# Fitting a nanobody to a bacterial four-helix bundle

How can a binder's loops cover a helical surface where greasy and charged side chains lie close together? On this bacterial four-helix bundle protein, Leu14, Val17, Tyr21 and Leu48 share the site with Lys22, Arg41 and Glu52. Burying the first group is generally favorable, while burying a charge costs energy unless a partner replaces the displaced water.

Target sequence: MHNLRKLDVYAKELEVVGEVYKLTKGFPKEELFGLTSQLRRAVTSVVLNIAEGSGCGSDKEFLKFLSCALRSKHEVTACLGIALKLGYTNKETIKKLESNLEEISSMIIGLGRSLRKKV

Starting nanobody: EVQLQASGGGLVQAGGSLRLSCAASGSFLDILRMAWYRQSPGKERELVAKSMQGDITYADSVKGRFTISNDAAKNTVDLQMNSLKPEDTAVYYCNAKVLGYRGGKVVLESVWGQGTQVTVSS

Structure prediction before any mutation:
């Protein structure tokens, strides 16, 4: 049951990664090693932590990776907010992306809650 | 597709040093994780060191002696191996988790290089 939820969140996060890479192609070239790099690093950190955690043998270790994934998602949200303020994107363009990120947050939190209840 | 090329192995006396290098080539969006593994005869492949977005992990048996470093501009990861011991003798493999496209979708793939032999004589 929890493995299916992990698979769903992993697939959804990969979609978000694709959307962020597409979005950041439109950012100014001056940001290549600034906001573009930071946003891409944050969004890929979410998927890496989900993948690493799902491969570990203990729920305690998995919870640590999920915490890191959630922290990285908050960084994605912060970077998107900066991009909006700087005029690199707009609310309409990122509406679906923001919705997907909140759903991913909910999936991570729900999975973490489920793992803690097994104690 | 992505290919990894490992190099730098050889024969060295105990207490000596070697530097392994692994270079990534091919078509990809990004390399998200690079790692070194090793395999001794009759044993399972084990993690030696990994670098994941600035987070570095070492096996306990190599801490303080080995240093992983990567150069994003060259898409390389190196393993500096100091104070080598006979028990470090193994085939060393580099591994990468690579972000790419397959059929129009973003995928995360694990790619392995060919091994390079490290032999430490007493």
């Amino acid at each position: 049951m929890h493995n299916l939820r992990k698979l769903d969140v992993y697939a959804k996060e990969l979609e978000v990664v694709g959307e962020v890479y597409k979005l950041t192609k439109g950012f100014p070239k001056e940001e290549l090693f600034g906001l573009t790099s930071q946003l891409r690093r944050a969004v890929t950190s979410v998927v890496l932590n989900i993948a690493e955690g799902s491969g570990c043998g203990s729920d305690k270790e998995f919870l640590k990776f999920l915490s890191c994934a959630l922290r990285s998602k908050h960084e994605v949200t912060a970077c998107l907010g900066i991009a909006l303020k700087l005029g690199y994107t707009n609310k309409e363009t990122i509406k679906k992306l923001e919705s997907n990120l909140e759903e991913i947050s909910s999936m991570i939190i729900g999975l973490g809650r489920s793992l803690r209840k097994k104690v | 597709e992505v290919q990894l090329q490992a190099s730098g192995g050889g024969l060295v006396q105990a207490g000596g040093s070697l530097r392994l290098s692994c270079a990534a080539s091919g078509s990809f969006l990004d390399i998200l994780r690079m790692a070194w593994y090793r395999q001794s005869p009759g044993k399972e492949r084990e993690l030696v060191a990994k670098s994941m977005q600035g987070d570095i992990t070492y096996a306990d048996s190599v801490k303080g002696r080995f240093t992983i470093s990567n150069d994003a501009a060259k898409n390389t990861v190196d393993l500096q191996m100091n104070s080598l011991k006979p028990e470090d003798t193994a085939v060393y493999y580099c591994n990468a988790k690579v972000l790419g496209y397959r059929g129009g979708k973003v995928v995360l793939e694990s790619v392995w290089g060919q091994g390079t032999q490290v032999t430490v004589s007493s």

Numbering runs sequentially along each chain, not by an antibody scheme. All structures and effects here are computed, and none has been confirmed by experiment.

## Round 1

What does D55A do in the binder's CDR2 loop?

Prediction: Essentially no change. Neither Asp55 nor alanine holds a lasting contact with the target, so the charge appears dispensable. The starting nanobody remains the best design so far.

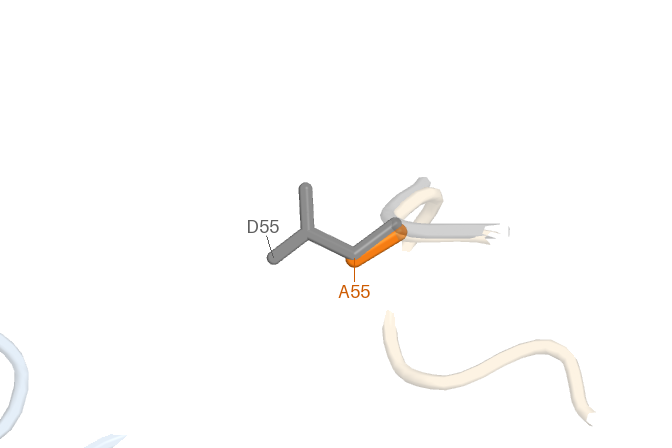
D55A, with no target residue near enough to draw; close-ups show old side chains in gray, new ones in orange and target residues in blue. Dashes in these pictures mark polar contacts in a single prediction; only those that persist from model to model count as bonds in the text.

## Round 2

How do L29I, D30Y, G54A and L108F fare together?

Prediction: A large loss, and the set is dropped. Before the change, binder Leu29 rests against target Tyr21 and Asp30 hydrogen-bonds to it, while Gly54 and Leu108 only graze the target. The variant cannot be placed reliably, leaving the cause unresolved.

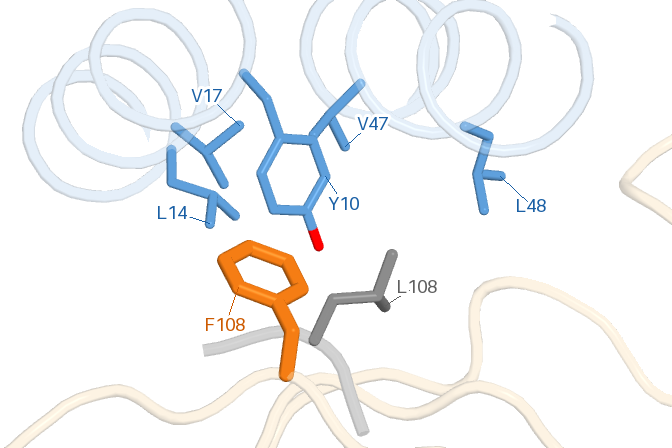
L108F overlaid on the earlier pose, near target Tyr10, Leu14 and Leu48.

## Round 3

What about D30I, K50N, G54E and L108F?

Prediction: The effect is strongly negative, with no dependable binding geometry, so none is kept. Isoleucine cannot make binder Asp30's side-chain hydrogen bond, and neutral asparagine cannot reproduce Lys50's salt bridge to target Glu52. Either could matter, as could the other two substitutions.

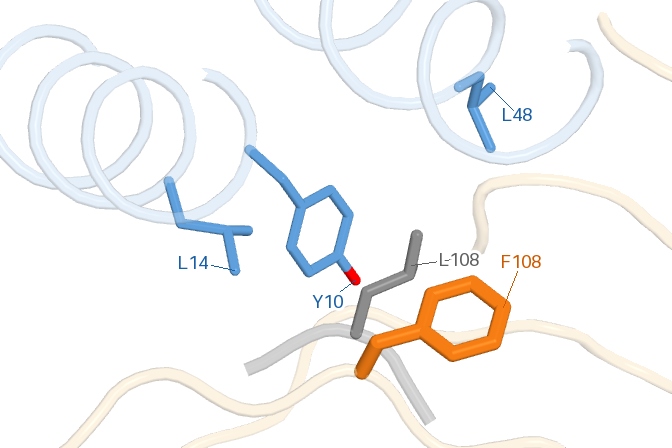
L108F superposed on the earlier pose, beside target Tyr10, Leu14 and Leu48.

## Round 4

What happens with K50R in CDR2?

Prediction: A gain, making this the best design so far. Binder Arg50 keeps the salt bridge to target Glu52, and its broad guanidinium group may suit the carboxylate better than lysine's amine. Elsewhere, binder Arg33 settles against target Leu48, while Asp30 loses its bond to target Tyr21 and Gln53 loses some contact with target Arg41.

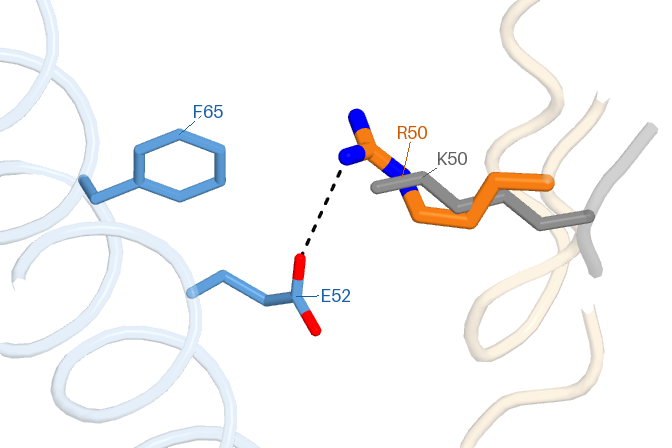
K50R with target Glu52 and Phe65.

## Round 5

How does the design respond to R50M, L99I, V106Y and L108I?

Prediction: With a large loss, so Arg50 and the rest stay. Methionine removes a charge facing target Glu52. Binder Leu99 and Val106, which cover target Val17 and its neighbors, also change shape. With the pose uncertain, these effects cannot be separated.

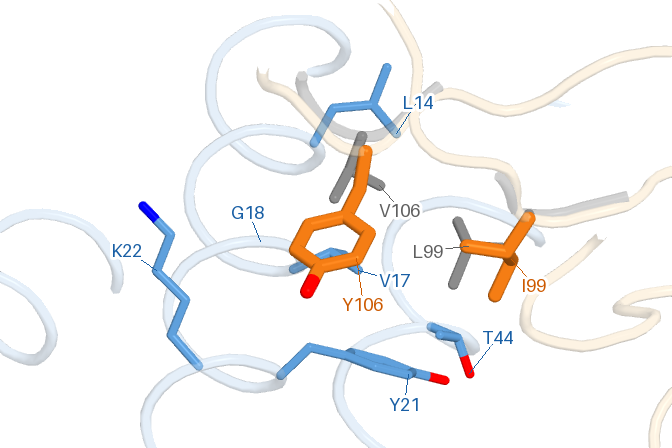
V106Y and L99I overlaid on the earlier pose, near target Val17, Gly18 and Tyr21.

## Round 6

What does L108V do in CDR3?

Prediction: The effect is strongly negative, and leucine stays. Binder Leu108 brushes target Tyr10, Leu14 and Ala51, while the shorter valine brushes only the first two. Leucine's reach may help, but such faint contacts do not explain so large a drop.

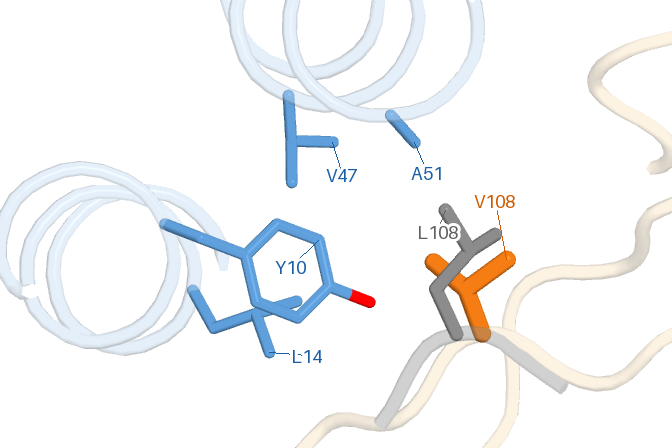
L108V among target Tyr10, Leu14, Val47 and Ala51.

## Round 7

What follows from L32Y, R33F, R50T and V106D?

Prediction: A large loss, and the variant is set aside without a trustworthy pose. Both binder arginines that pair with target Glu52 are gone. Position 106 also brings a charge to where valine meets target Val17 and Gly18. Both are plausible causes, though neither is tested alone.

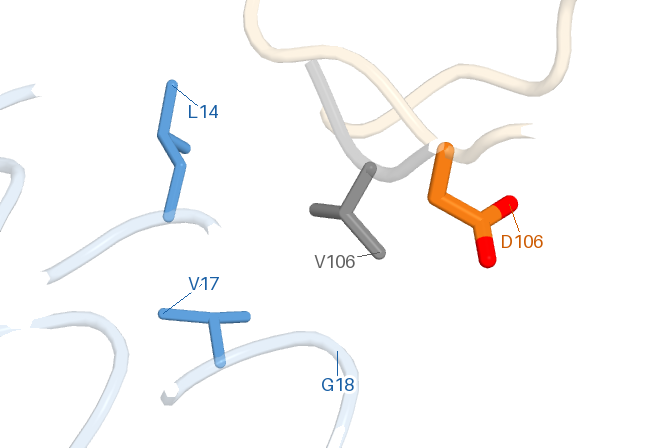
V106D superposed on the earlier pose, beside target Leu14, Val17 and Gly18.

## Round 8

How does M52I fare in CDR2?

Prediction: The loss is large, so methionine is retained. Binder Ile52 lies against target Leu48 and Glu52 just as Met52 does, and the contacts given up in round 4 even return. The contacts do not account for this result, though a flexible, unbranched chain may fit better.

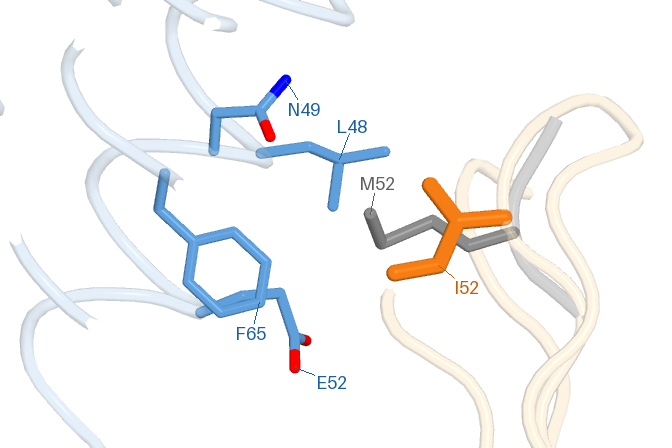
M52I with target Leu48, Asn49, Glu52 and Phe65.

## Round 9

What is the effect of R33Y, R50D, R102F and L108G?

Prediction: Strongly negative, and the best design so far stands. No reliable complex emerges. Both salt bridges to target Glu52 lose their arginine, and binder Asp50 could repel it. Glycine also strips away Leu108's side chain, while Arg102 has no lasting contact to lose.

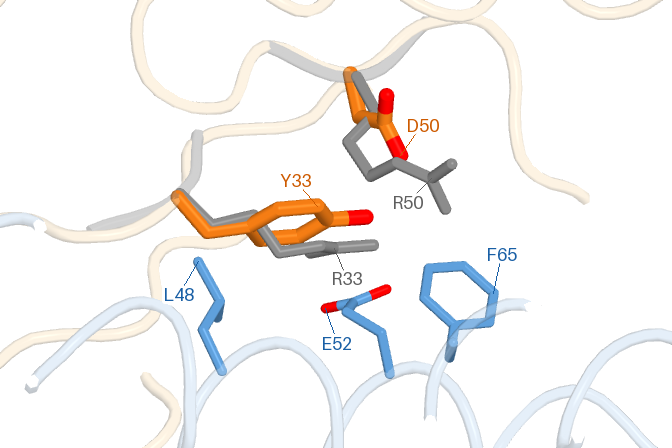
R33Y and R50D overlaid on the earlier pose, near target Leu48, Glu52 and Phe65.

## Round 10

What does L32H do in CDR1?

Prediction: It brings a large loss and is discarded. Binder Leu32 sits against target Thr44 and Leu48, whereas the histidine variant cannot be positioned with confidence. A flat, polar ring probably suits this largely nonpolar spot poorly.

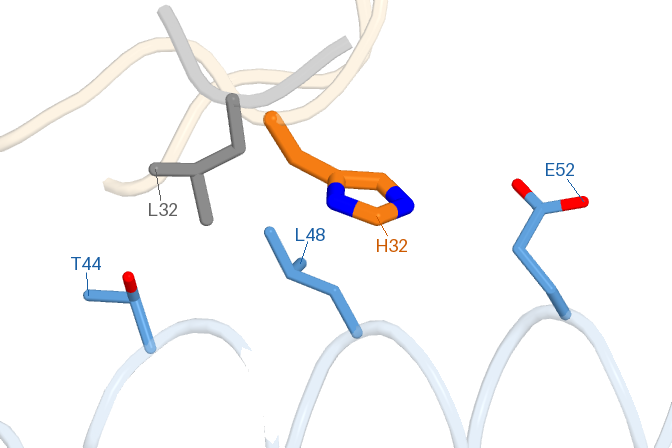
L32H beside target Thr44, Leu48 and Glu52.

## Round 11

And R33P, one position along?

Prediction: The effect is heavily negative, so Arg33 stays. Proline still touches target Leu48 but gives up the salt bridge to target Glu52, and binder Val106 leaves target Gly18. Added contacts from binder Asp30 and Gln53 do not compensate. The missing charge is a likely cause, although proline also constrains the backbone.

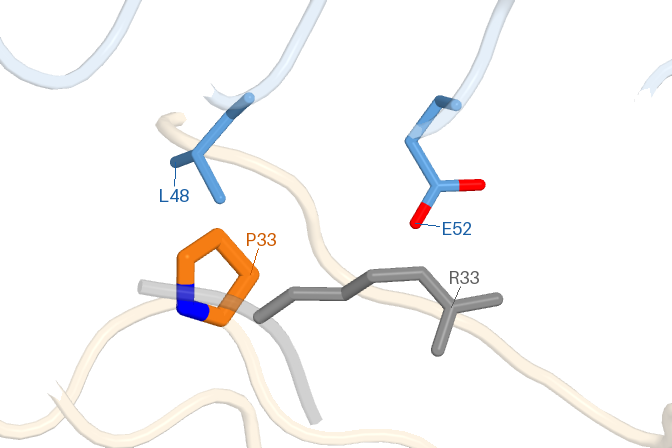
R33P with target Leu48 and Glu52.

## Round 12

How do L32Y, R50N, M52N and R102G perform?

Prediction: A large loss, with no convincing pose, and nothing carries forward. Binder Leu32 and Met52, both against target Leu48, become more polar, and Arg50's charge disappears. The first three positions have each proved sensitive alone, so blame cannot be assigned to one.

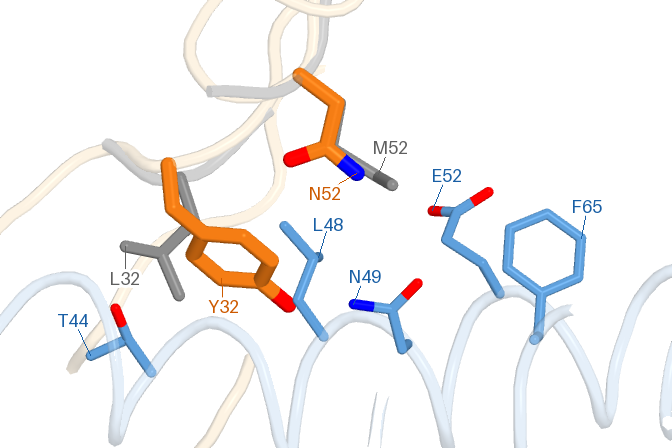
M52N and L32Y superposed on the earlier pose, near target Thr44, Leu48 and Glu52.

## Round 13

What comes of D30E, L32P, K97Y and Y101W?

Prediction: The effect is positive, and all four enter the best design so far. Binder Glu30 hydrogen-bonds to target Tyr21, which the shorter aspartate only skims. Nonpolar Pro32 preserves leucine's contacts with target Thr44 and Leu48.

In CDR3, Tyr97 lies against target Leu48 and Glu52, which lysine scarcely reaches. Trp101 meets target Gly18 and Lys22, where tyrosine has no stable contact. Smaller gains and losses occur elsewhere. The added aromatic coverage plausibly helps, but the credit belongs to the set.

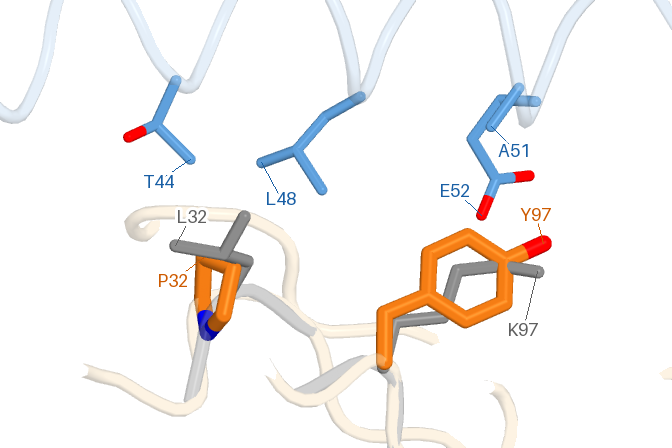
K97Y and L32P with target Thr44, Leu48, Ala51 and Glu52.

## Round 14

What do L29I and G100K do together?

Prediction: They give a gain and are both adopted. Binder Ile29 rests on target Tyr21 as leucine does, and position 100 holds no lasting contact before or after. Binder Trp101 now also reaches Tyr21. Replacing a flexible glycine may steady CDR3, though neither substitution is isolated.

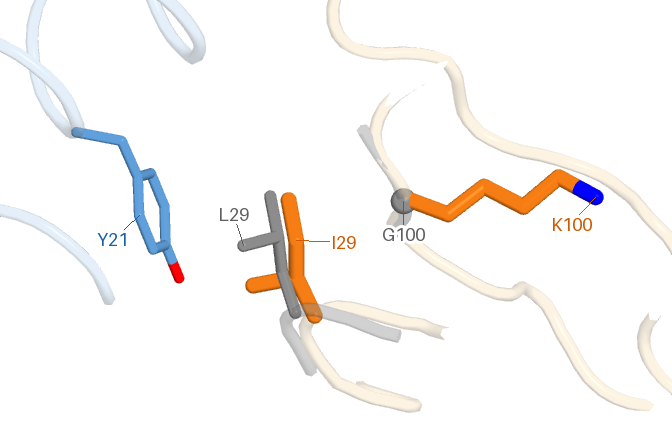
L29I and G100K with target Tyr21.

## Round 15

How do Q53H and V107W fare?

Prediction: A loss, so neither is kept. Binder His53 retains the hydrogen bond from its own backbone to target Arg41 and adds one to target Ser45, but lacks glutamine's bond to the Arg41 backbone. Binder Trp107 loses valine's light touch on target Leu14. Either change could be responsible.

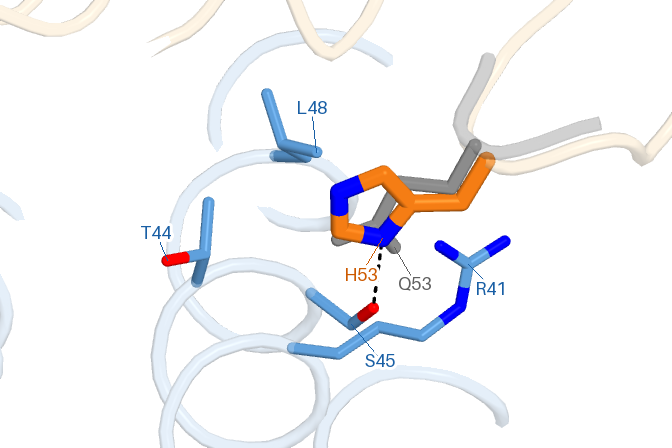
Q53H among target Arg41, Thr44, Ser45 and Leu48.

## Round 16

What happens with W101L and L108I?

Prediction: The effect is negative, and both are declined. Binder Leu101 loses tryptophan's contacts with target Tyr21 and Lys22. Ile108 trades a backbone hydrogen bond to target Tyr10 and contact with Leu48 for contact with Leu14 and Val47. Binder Leu99 also leaves target Val17, suggesting that CDR3 sits less snugly overall.

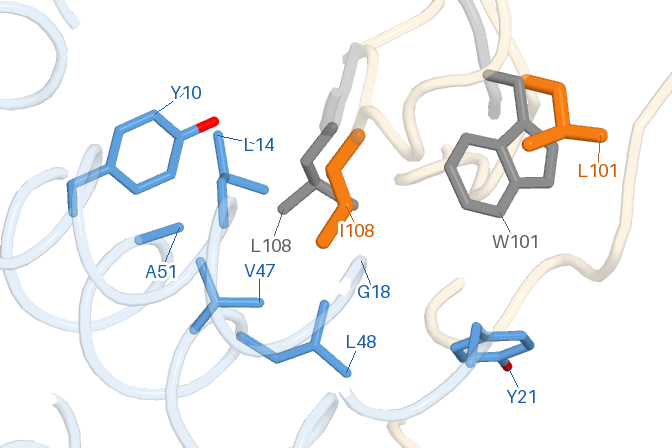
L108I and W101L near target Tyr10, Leu14, Tyr21, Val47 and Leu48.

## What this target asks of a binder

The best design overall comes from round 14 and carries L29I, D30E, L32P, K50R, K97Y, G100K and Y101W. It shows a large predicted gain over the start, with a confidently modelled interface.

Final nanobody: EVQLQASGGGLVQAGGSLRLSCAASGSFIEIPRMAWYRQSPGKERELVARSMQGDITYADSVKGRFTISNDAAKNTVDLQMNSLKPEDTAVYYCNAYVLKWRGGKVVLESVWGQGTQVTVSS

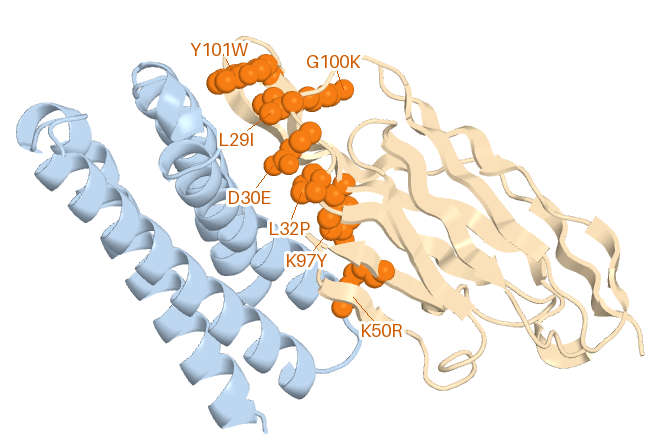
The final complex, with the target pale blue, the binder pale orange and side chains that differ from the start as orange spheres.

The predictions favor positive charge around target Glu52, supplied by binder Arg33 and Arg50, with a hydrogen bond from Tyr97. Target Leu48 is covered by the hydrocarbon surfaces of binder Pro32, Met52, Tyr97 and Leu108. Along the helix bearing target Val17, Gly18, Tyr21 and Lys22, the favored design uses aliphatic Ile29, Leu99 and Val106 plus the broad ring of Trp101. Binder Gln53 supplies hydrogen bonds at target Arg41.

The predictions disfavor histidine at binder position 32, proline at 33, and sets of substitutions that remove the charges facing Glu52. Even mild swaps need care: isoleucine at 52 and valine at 108 preserve hydrophobicity, yet each brings a large predicted loss.